User: Which surface does this antibody Fv cover on its target, a YCII-related domain-containing protein from Gammaproteobacteria?

Target: MYAVILLKDPERFARERWEQVPDLVDYEGGSYSLRAGPRQPLPTDREWDPVAVYALDELTEEEFQDLYASHRPHVAELGLKY

Starting design: VH: QVQLVESGGGVVQPGTSLRLSCAASGFTFSDYNMHWVRQAPGKGLEWVAIIWDDGDDKYYADSVKGRFTISRDNSRNTLYLQMNSLRAEDTAVYYCAKDLFGGGSPDPGIMDHWGQGTLVTVSS VL: DIQMTQSPSTLSASVGDRVTITCRASQSVIIQLAWYQQKPGKAPKLLIYKASILQSGVPLRFSGSGSGTEFTLTISSLQPDDFATYYCQQYQQIPTFGQGTKVEIK

Predicted structure:
Amino acid sequence: MYAVILLKDPERFARERWEQVPDLVDYEGGSYSLRAGPRQPLPTDREWDPVAVYALDELTEEEFQDLYASHRPHVAELGLKY
Amino acid sequence: QVQLVESGGGVVQPGTSLRLSCAASGFTFSDYNMHWVRQAPGKGLEWVAIIWDDGDDKYYADSVKGRFTISRDNSRNTLYLQMNSLRAEDTAVYYCAKDLFGGGSPDPGIMDHWGQGTLVTVSS
Amino acid sequence: DIQMTQSPSTLSASVGDRVTITCRASQSVIIQLAWYQQKPGKAPKLLIYKASILQSGVPLRFSGSGSGTEFTLTISSLQPDDFATYYCQQYQQIPTFGQGTKVEIK
Repeated sequence: MYAVILLKDPERFARERWEQVPDLVDYEGGSYSLRAGPRQPLPTDREWDPVAVYALDELTEEEFQDLYASHRPHVAELGLKY
Repeated sequence: QVQLVESGGGVVQPGTSLRLSCAASGFTFSDYNMHWVRQAPGKGLEWVAIIWDDGDDKYYADSVKGRFTISRDNSRNTLYLQMNSLRAEDTAVYYCAKDLFGGGSPDPGIMDHWGQGTLVTVSS
Repeated sequence: DIQMTQSPSTLSASVGDRVTITCRASQSVIIQLAWYQQKPGKAPKLLIYKASILQSGVPLRFSGSGSGTEFTLTISSLQPDDFATYYCQQYQQIPTFGQGTKVEIK
């Protein structure tokens, strides 16, 4: 089971749980690519499922990094480490 | 123009301690995670440790856990590796390396700039 | 930890040859894979990250491909500057390197 975050734009994201994390997926009419993870984090305060992050396939790497940074302060799954 | 310069290597006896330093310039040091990677003579690369940009989180290879401590001083743009209880198998060139992206990135562990390395020889 | 295994360990080739190096992971790393080049007495140099993205300043003859557990580094036409040892490294979890592939002149 994977914790899935789909970053839509600077204000919106979706939170899902999937049994598989394909490289590309159609989600709500958009083509999303796997951009980070799935990572198996080792947090000190709880166990986490592996986290996978998707964004629209059309985004450049720079655009994805900016989008990720805009959500990271408020989305717990995006702050996890090794 | 990123520069990383390691120092503090030398020849030491098993069971002793040694502290390595890495002086950083040409980038905003406090924004980036940093790594130590070592290479035994004639051998491959072995990742040793990572420290996050603010110094709060640290992770180590199993081979050095409990003996080595990574640390940083962001006011001096310097990364450190404290090596205690040194063993012959710790003999290696030690490199410091910069993470490609800032500490908030989803992809820690890509090492885009490396120092020249400093040799540590542990011989009985 | 994720174990990385490269093949071949040593490769003999001539200038102009197409060279392919394989890296296998003990479990999926998706695309969280980097390639490094190292010449004797020098620090490693990042070539590729995210399996296929060339680092700035790396010649276009280098390319990477693969996903999951199997990855390749390809040099389309080997040049004298390319005789070196190459390492793959995963960053899906705690970083681990492959054992290296030495590319030697035939």

Reply: It covers a patch of strand, helix and loop that includes the target's C-terminus. The structures and binding effects discussed here are all computed, not measured. H: and L: mark heavy- and light-chain residues, target residues have no prefix, and numbering runs sequentially along each chain.

At the C-terminus, Y82 meets H:W52, H:Y59, H:P108, L:I94 and L:P95, while K81 forms a salt bridge with H:D57. H:P106 rests against A36 and Y68, and the light chain reaches R35, P38 and R39. This design is our first reference.

User: Does the L:Q32P mutant bind more tightly or more loosely than the reference?

Reply: Neither; it is predicted to bind about as well. Glutamine and proline both just graze G37 from this CDR-L1 position. New contacts elsewhere, H:W52 with L42 and L:I31 with L34, bring no clear benefit, and the reference stays.

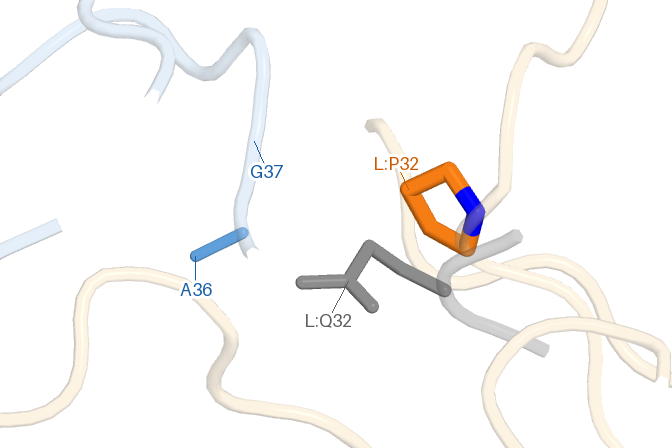
L:Q32P near A36 and G37, with the old side chain gray, the new one orange and target residues blue. Each close-up shows one of several predicted models, with close polar atoms joined by dashes; the text counts only contacts that most of the models share.

User: Weaker or stronger: the binder with H:D31N?

Reply: Neither, by prediction. This CDR-H1 residue has no lasting contact with the target as either aspartate or asparagine, which probably explains why its charge matters little. The substitution is not kept.

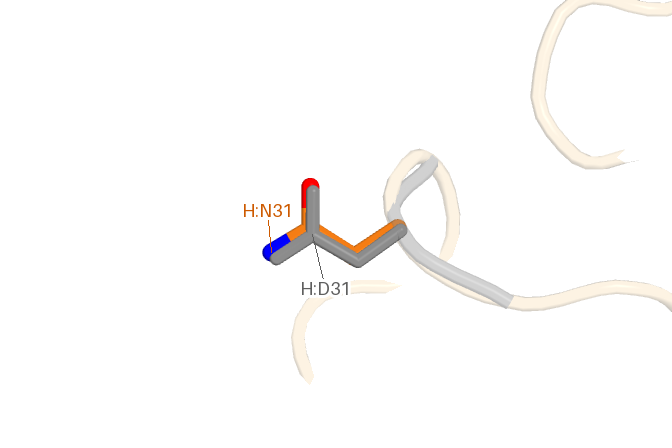
H:D31N, with the old binder laid onto the new pose and no target residue close enough to draw.

User: Is it true that H:D57N+H:P106V+L:Q92S would leave binding unaffected?

Reply: No, predicted binding drops. The substitutions remove the charge that pairs with K81, the rigid CDR-H3 proline against A36 and Y68, and the CDR-L3 glutamine against R39. The mutant cannot be placed reliably on the target, so its contacts are unknown, and no single substitution can be blamed. The reference stands.

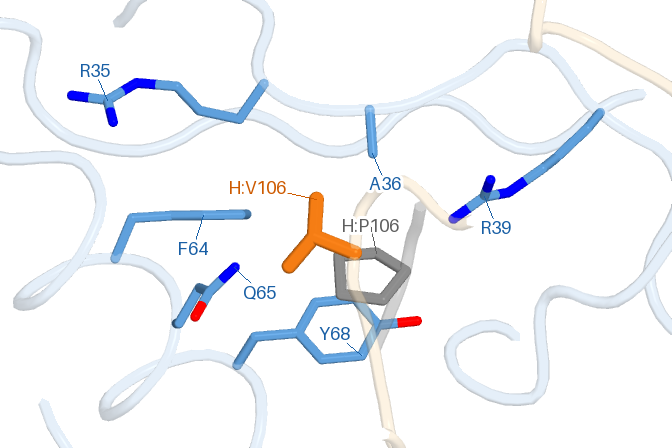
H:P106V among R35, A36, R39, F64, Q65 and Y68.

User: Suppose H:W52Y were present. Would this become a poorer binder?

Reply: No, it is modelled as about as good as before. Tyrosine in CDR-H2 lies against K81 and Y82 as tryptophan does, and adds a hydrogen bond to the Y82 backbone. H:D54 pairs with K81 and H:F101 settles against Q65, but H:P106 loses its backbone hydrogen bond to R39. Either aromatic seems to suit the site; tryptophan stays.

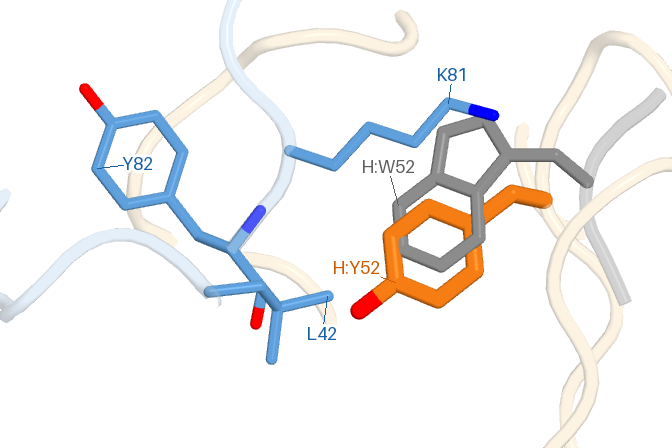
H:W52Y beside L42, K81 and Y82.

User: If H:F101Y+H:G103P+L:Y91Q went in, would the complex be more or less stable?

Reply: About equally stable, as computed. In CDR-H3, glancing contacts become definite: H:Y101 hydrogen-bonds to E61 and leans on Q65, and H:P103 makes a backbone hydrogen bond with R72. L:Q91 gains a backbone hydrogen bond with R39 where tyrosine has no steady contact, while H:P106 loses its own. Added hydrogen bonds need not pay, perhaps because polar groups give up water to form them. The reference is unchanged.

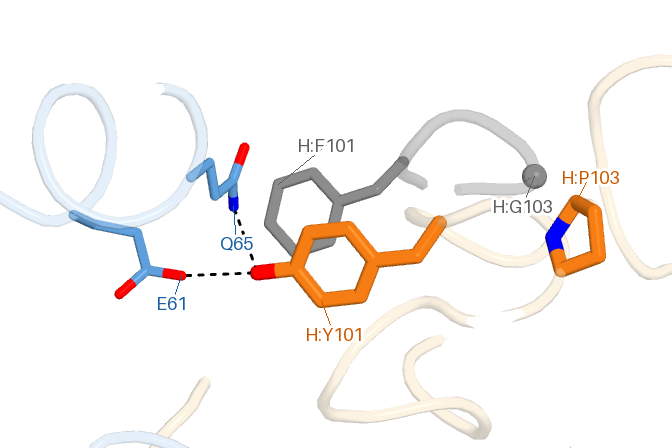
H:F101Y+H:G103P with E61 and Q65.

User: Does H:P106Q+L:K50W+L:I94Y bind more tightly or more loosely?

Reply: More loosely, the prediction says. It replaces the proline against A36 and Y68, the CDR-L2 lysine bonded to the R35 backbone, and the CDR-L3 isoleucine against Y82. The larger side chains may fit poorly, but the pose is too uncertain to tell. None is carried forward.

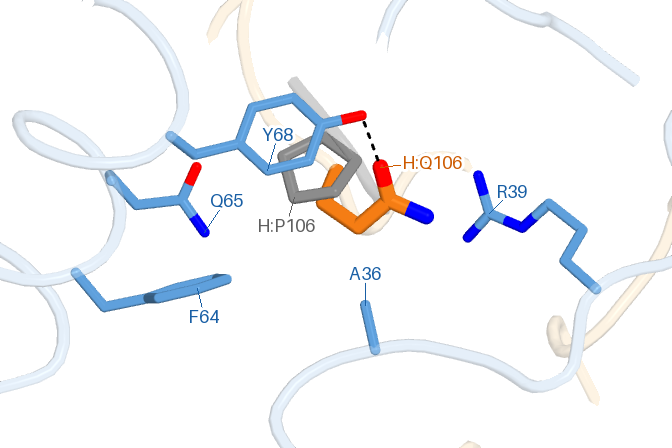
H:P106Q among A36, R39, F64, Q65 and Y68.

User: Weaker or stronger with H:G104Y?

Reply: Neither, in the model. Glycine in CDR-H3 only brushes Y68 and R72, whereas tyrosine lies along Y68, A69 and R72. There is evidently room for a ring by this helix, but the contacts do not explain why filling it gains nothing. The reference holds.

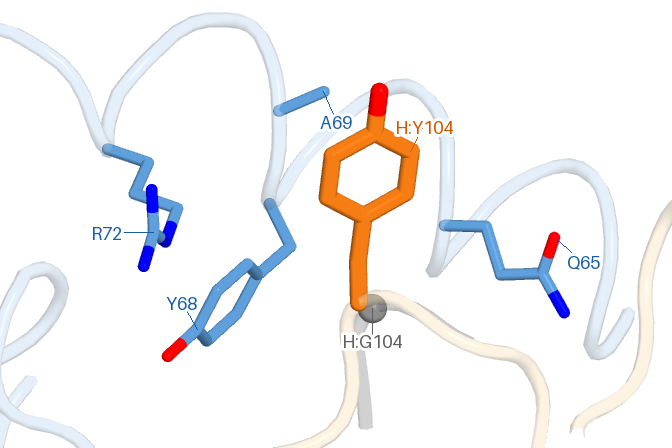
H:G104Y near Q65, Y68, A69 and R72, with the old binder laid onto the new pose.

User: Is it true that H:F101W+H:G104D+L:I30Y would leave binding unaffected?

Reply: No, predicted binding rises greatly, and this mutant becomes the reference. H:W101 presses on Q65, which phenylalanine only skims. H:D104 rests against R72, forms a salt bridge with it and makes a backbone hydrogen bond with Y68. L:Y30 keeps isoleucine's contact with P38, reaches V21 and hydrogen-bonds to Y2.

The pose also shifts. H:W52 and H:D57 meet L42, H:D54 pairs with K81, and H:D57 keeps its salt bridge to K81 without packing against it. Larger rings and paired charges plausibly help, but the credit cannot be divided among the substitutions.

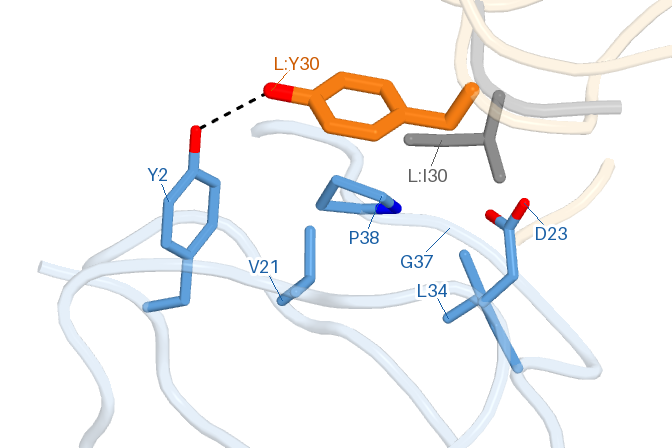
L:I30Y among Y2, V21, D23, L34, G37 and P38.

User: Suppose L:Y91E were present. Would the binder be poorer?

Reply: Yes, it is predicted to be poorer. In the new reference, L:Y91 of CDR-L3 has a backbone hydrogen bond with R39. Glutamate holds no contact despite that arginine's opposite charge, and L:Q32 stops packing against G37. The ring may help position these loops, and it stays.

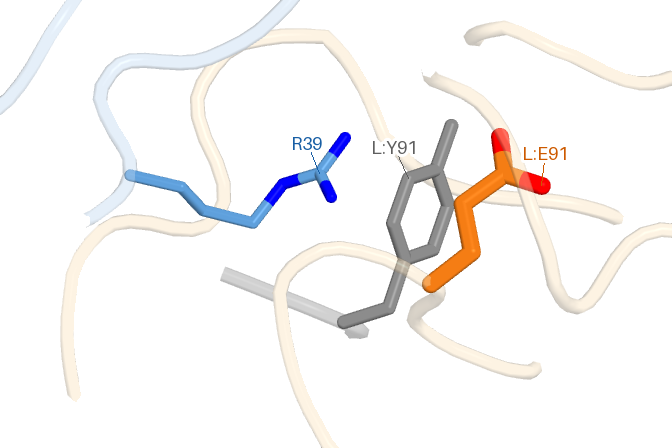
L:Y91E beside R39.

User: If H:D54R went in, would the complex be more or less stable?

Reply: Less stable, by prediction. The CDR-H2 aspartate pairs with K81, while arginine, positive like the lysine, finds no partner. H:D56 takes up a salt bridge to K81, H:D57 packs against it and H:S105 bonds to Q65, but H:D107 loses A36 and L:I31 loses R35. The rearrangement apparently cannot compensate, so aspartate stays.

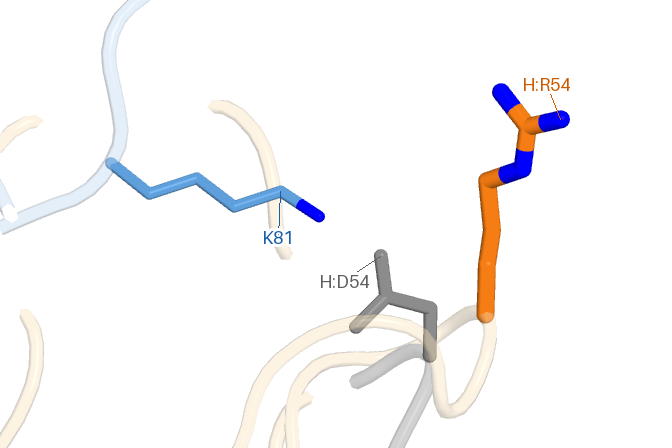
H:D54R beside K81.

User: Does H:D57E bind more tightly or more loosely than the reference?

Reply: More loosely, as modelled. Glutamate keeps this CDR-H2 position against L42 but loses the salt bridge to K81. With the charge unchanged, the extra methylene probably puts the carboxylate out of place. The substitution is dropped.

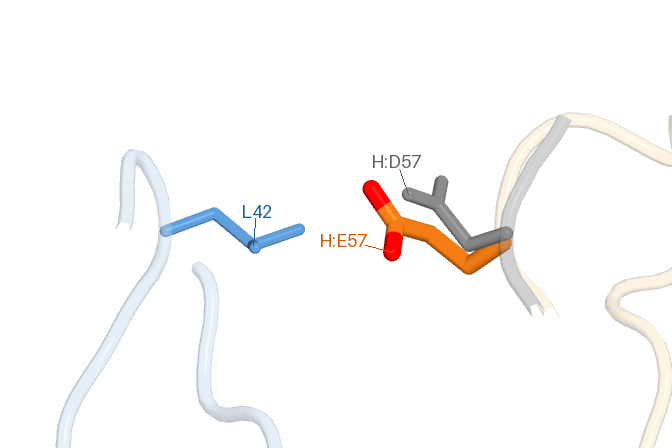
H:D57E beside L42, with the old binder laid onto the new pose.

User: Weaker or stronger: the binder with H:W101S?

Reply: Weaker, in the prediction. Tryptophan covers Q65, whereas little serine makes no persistent contact. H:D104 also loses its packing and salt bridge with R72, and L:Y91 its bond to R39, although H:D57 gains packing with K81 and H:P106 with F64. The large ring may therefore support neighbouring contacts as well as its own. It is retained.

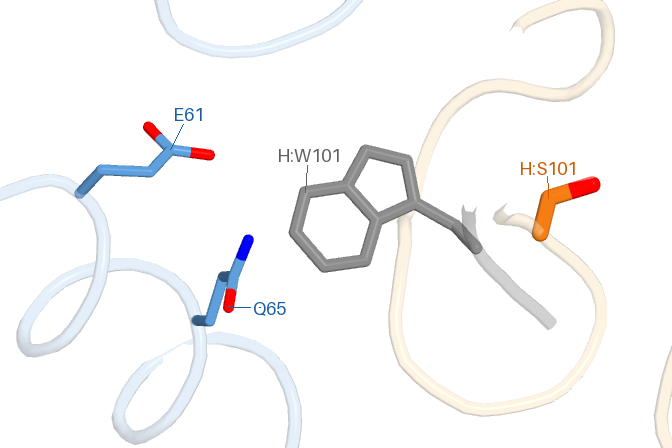
H:W101S near E61 and Q65.

User: Is it true that L:Y30F would leave binding unaffected?

Reply: No, binding is expected to rise, making this the new reference. Removing the hydroxyl in CDR-L1 trades the hydrogen bond to Y2 for packing against it, while V21 and P38 stay in contact. This largely nonpolar patch seems to prefer a plain ring, perhaps because burying a hydroxyl costs more than its bond returns.

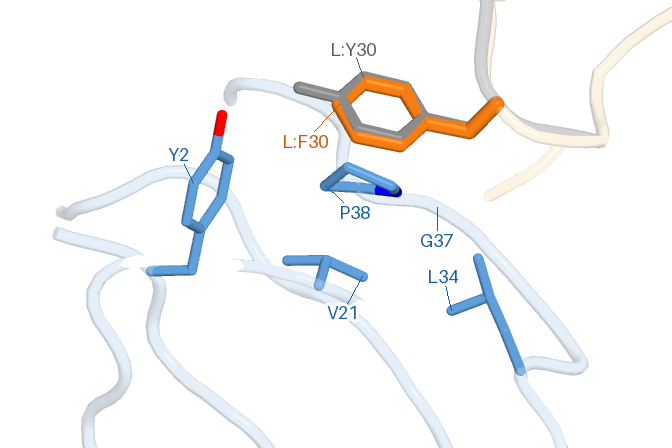
L:Y30F among Y2, V21, L34, G37 and P38.

User: Suppose H:D104R were present. Would this become a poorer binder?

Reply: No, a better one by prediction, and it becomes the reference. Aspartate's salt bridge and packing with R72 go, as does the backbone bond with Y68. Arginine instead makes a backbone hydrogen bond with R72 and stretches across G79 and K81. That puts positive charges close together, so its longer reach and new packing presumably outweigh both the repulsion and the lost pair.

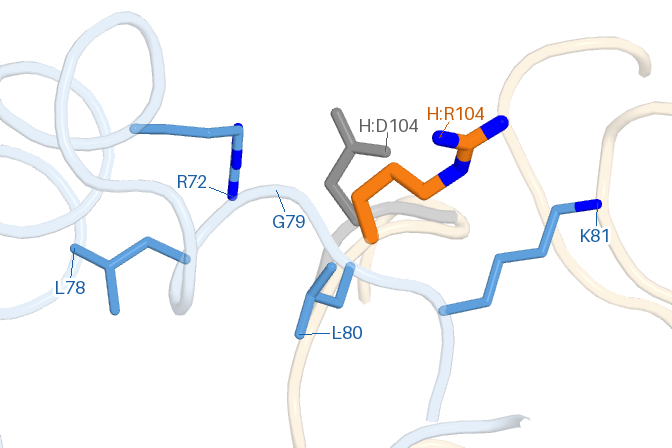
H:D104R with R72, L78, G79, L80 and K81.

User: If H:D53E went in, would the complex be more or less stable?

Reply: Far less stable, as computed. The CDR-H2 aspartate hardly reaches K81, while glutamate forms a salt bridge with R72 in a shifted pose. H:R104 moves from K81 to Q65 and D66, and H:W52 and H:D57 both lose L42. The charge pairing looks better, but it seems to come at the cost of a better-fitting pose. The reference stays.

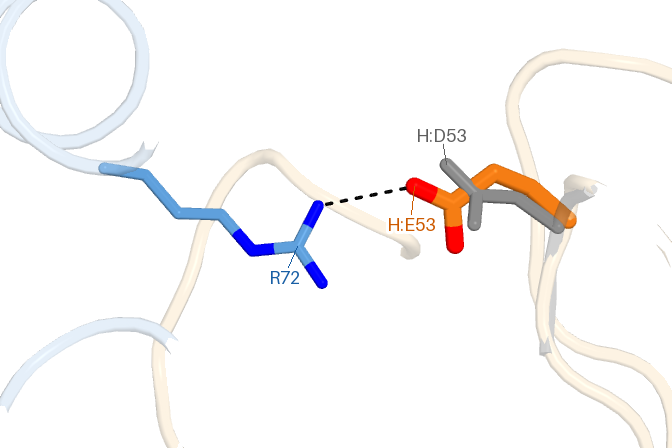
H:D53E beside R72, with the old binder laid onto the new pose.

User: Does H:D57R bind more tightly or more loosely?

Reply: Far more loosely, in the model. Aspartate touches L42 and pairs with K81; arginine does neither and ends up near the positive R72. The pose shifts, separating H:W52 and H:Y59 from L42 and breaking the salt bridge of H:D54 with K81. New contacts with Y82, E61 and Q65 apparently cannot make up for this, and the mutant is set aside.

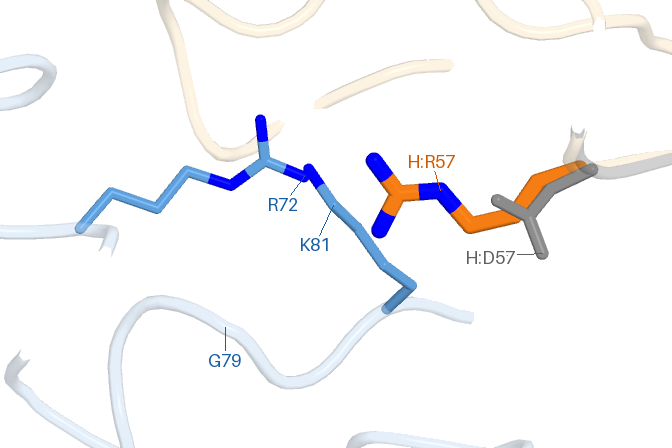
H:D57R with R72, G79 and K81, with the old binder laid onto the new pose.

User: Weaker or stronger with H:D54W+H:D56E+H:Y59M?

Reply: Much weaker, by prediction. In CDR-H2, H:W54 gives up the K81 salt bridge for a faint touch on L42, H:E56 loses aspartate's marginal contact with K81, and H:M59 lies against K81 and Y82 instead of L42. H:R104 is also no longer near the charge of K81. Losing the salt bridge may contribute, as with H:D54R, but these effects cannot be separated. The reference remains.

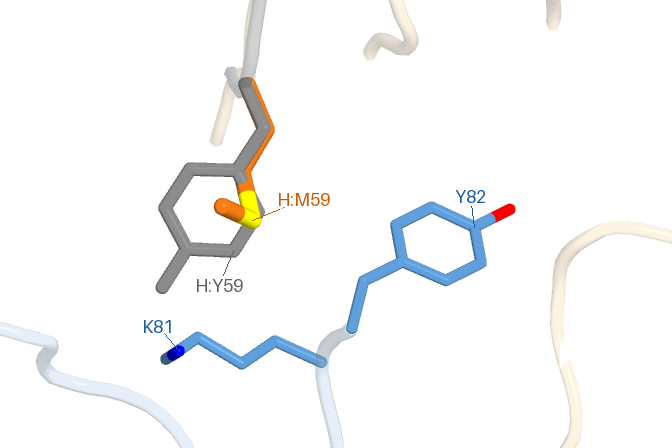
H:Y59M beside K81 and Y82, with the old binder laid onto the new pose.

User: Which design is best overall?

Reply: The one carrying H:F101W+H:G104R+L:I30F relative to the start, which it far surpasses in predicted binding. Its interface is modelled with confidence.

Final design: VH: QVQLVESGGGVVQPGTSLRLSCAASGFTFSDYNMHWVRQAPGKGLEWVAIIWDDGDDKYYADSVKGRFTISRDNSRNTLYLQMNSLRAEDTAVYYCAKDLWGGRSPDPGIMDHWGQGTLVTVSS VL: DIQMTQSPSTLSASVGDRVTITCRASQSVFIQLAWYQQKPGKAPKLLIYKASILQSGVPLRFSGSGSGTEFTLTISSLQPDDFATYYCQQYQQIPTFGQGTKVEIK

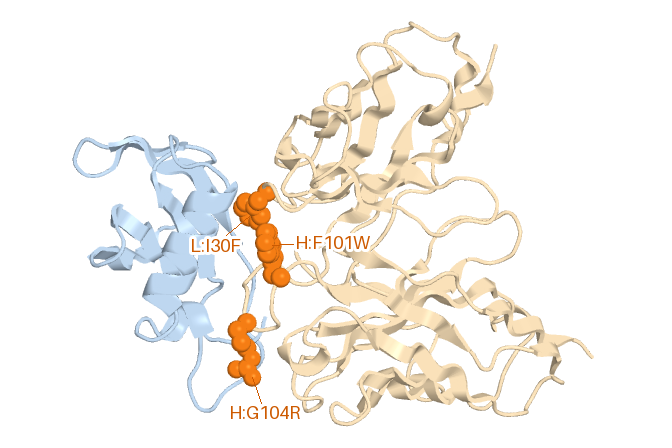
The final complex, with the target pale blue, the binder pale orange and side chains that differ from the start as orange spheres.

User: What does this target want from a binder?

Reply: The predictions favor short acidic side chains facing K81, at H:D54 and H:D57, with aromatics alongside: H:W52 against L42, K81 and Y82, and H:Y59 against L42. In CDR-H3, they favor the large ring of H:W101 over Q65 and the long reach of H:R104 toward G79 and K81. In the light chain, they favor nonpolar L:F30 against Y2, V21 and P38, and keeping L:Y91 by R39. Retaining H:P106 against A36, Y68 and Y82 looks prudent, though its replacements appear only in combined mutants.

They disfavor positive charges in place of H:D54 or H:D57, serine in place of H:W101, and glutamate in place of L:Y91. Even lengthening H:D53 or H:D57 to glutamate lowers predicted binding. Above all, they favor keeping CDR-H2 seated on L42 and K81 over gaining a new salt bridge that comes with a shifted pose.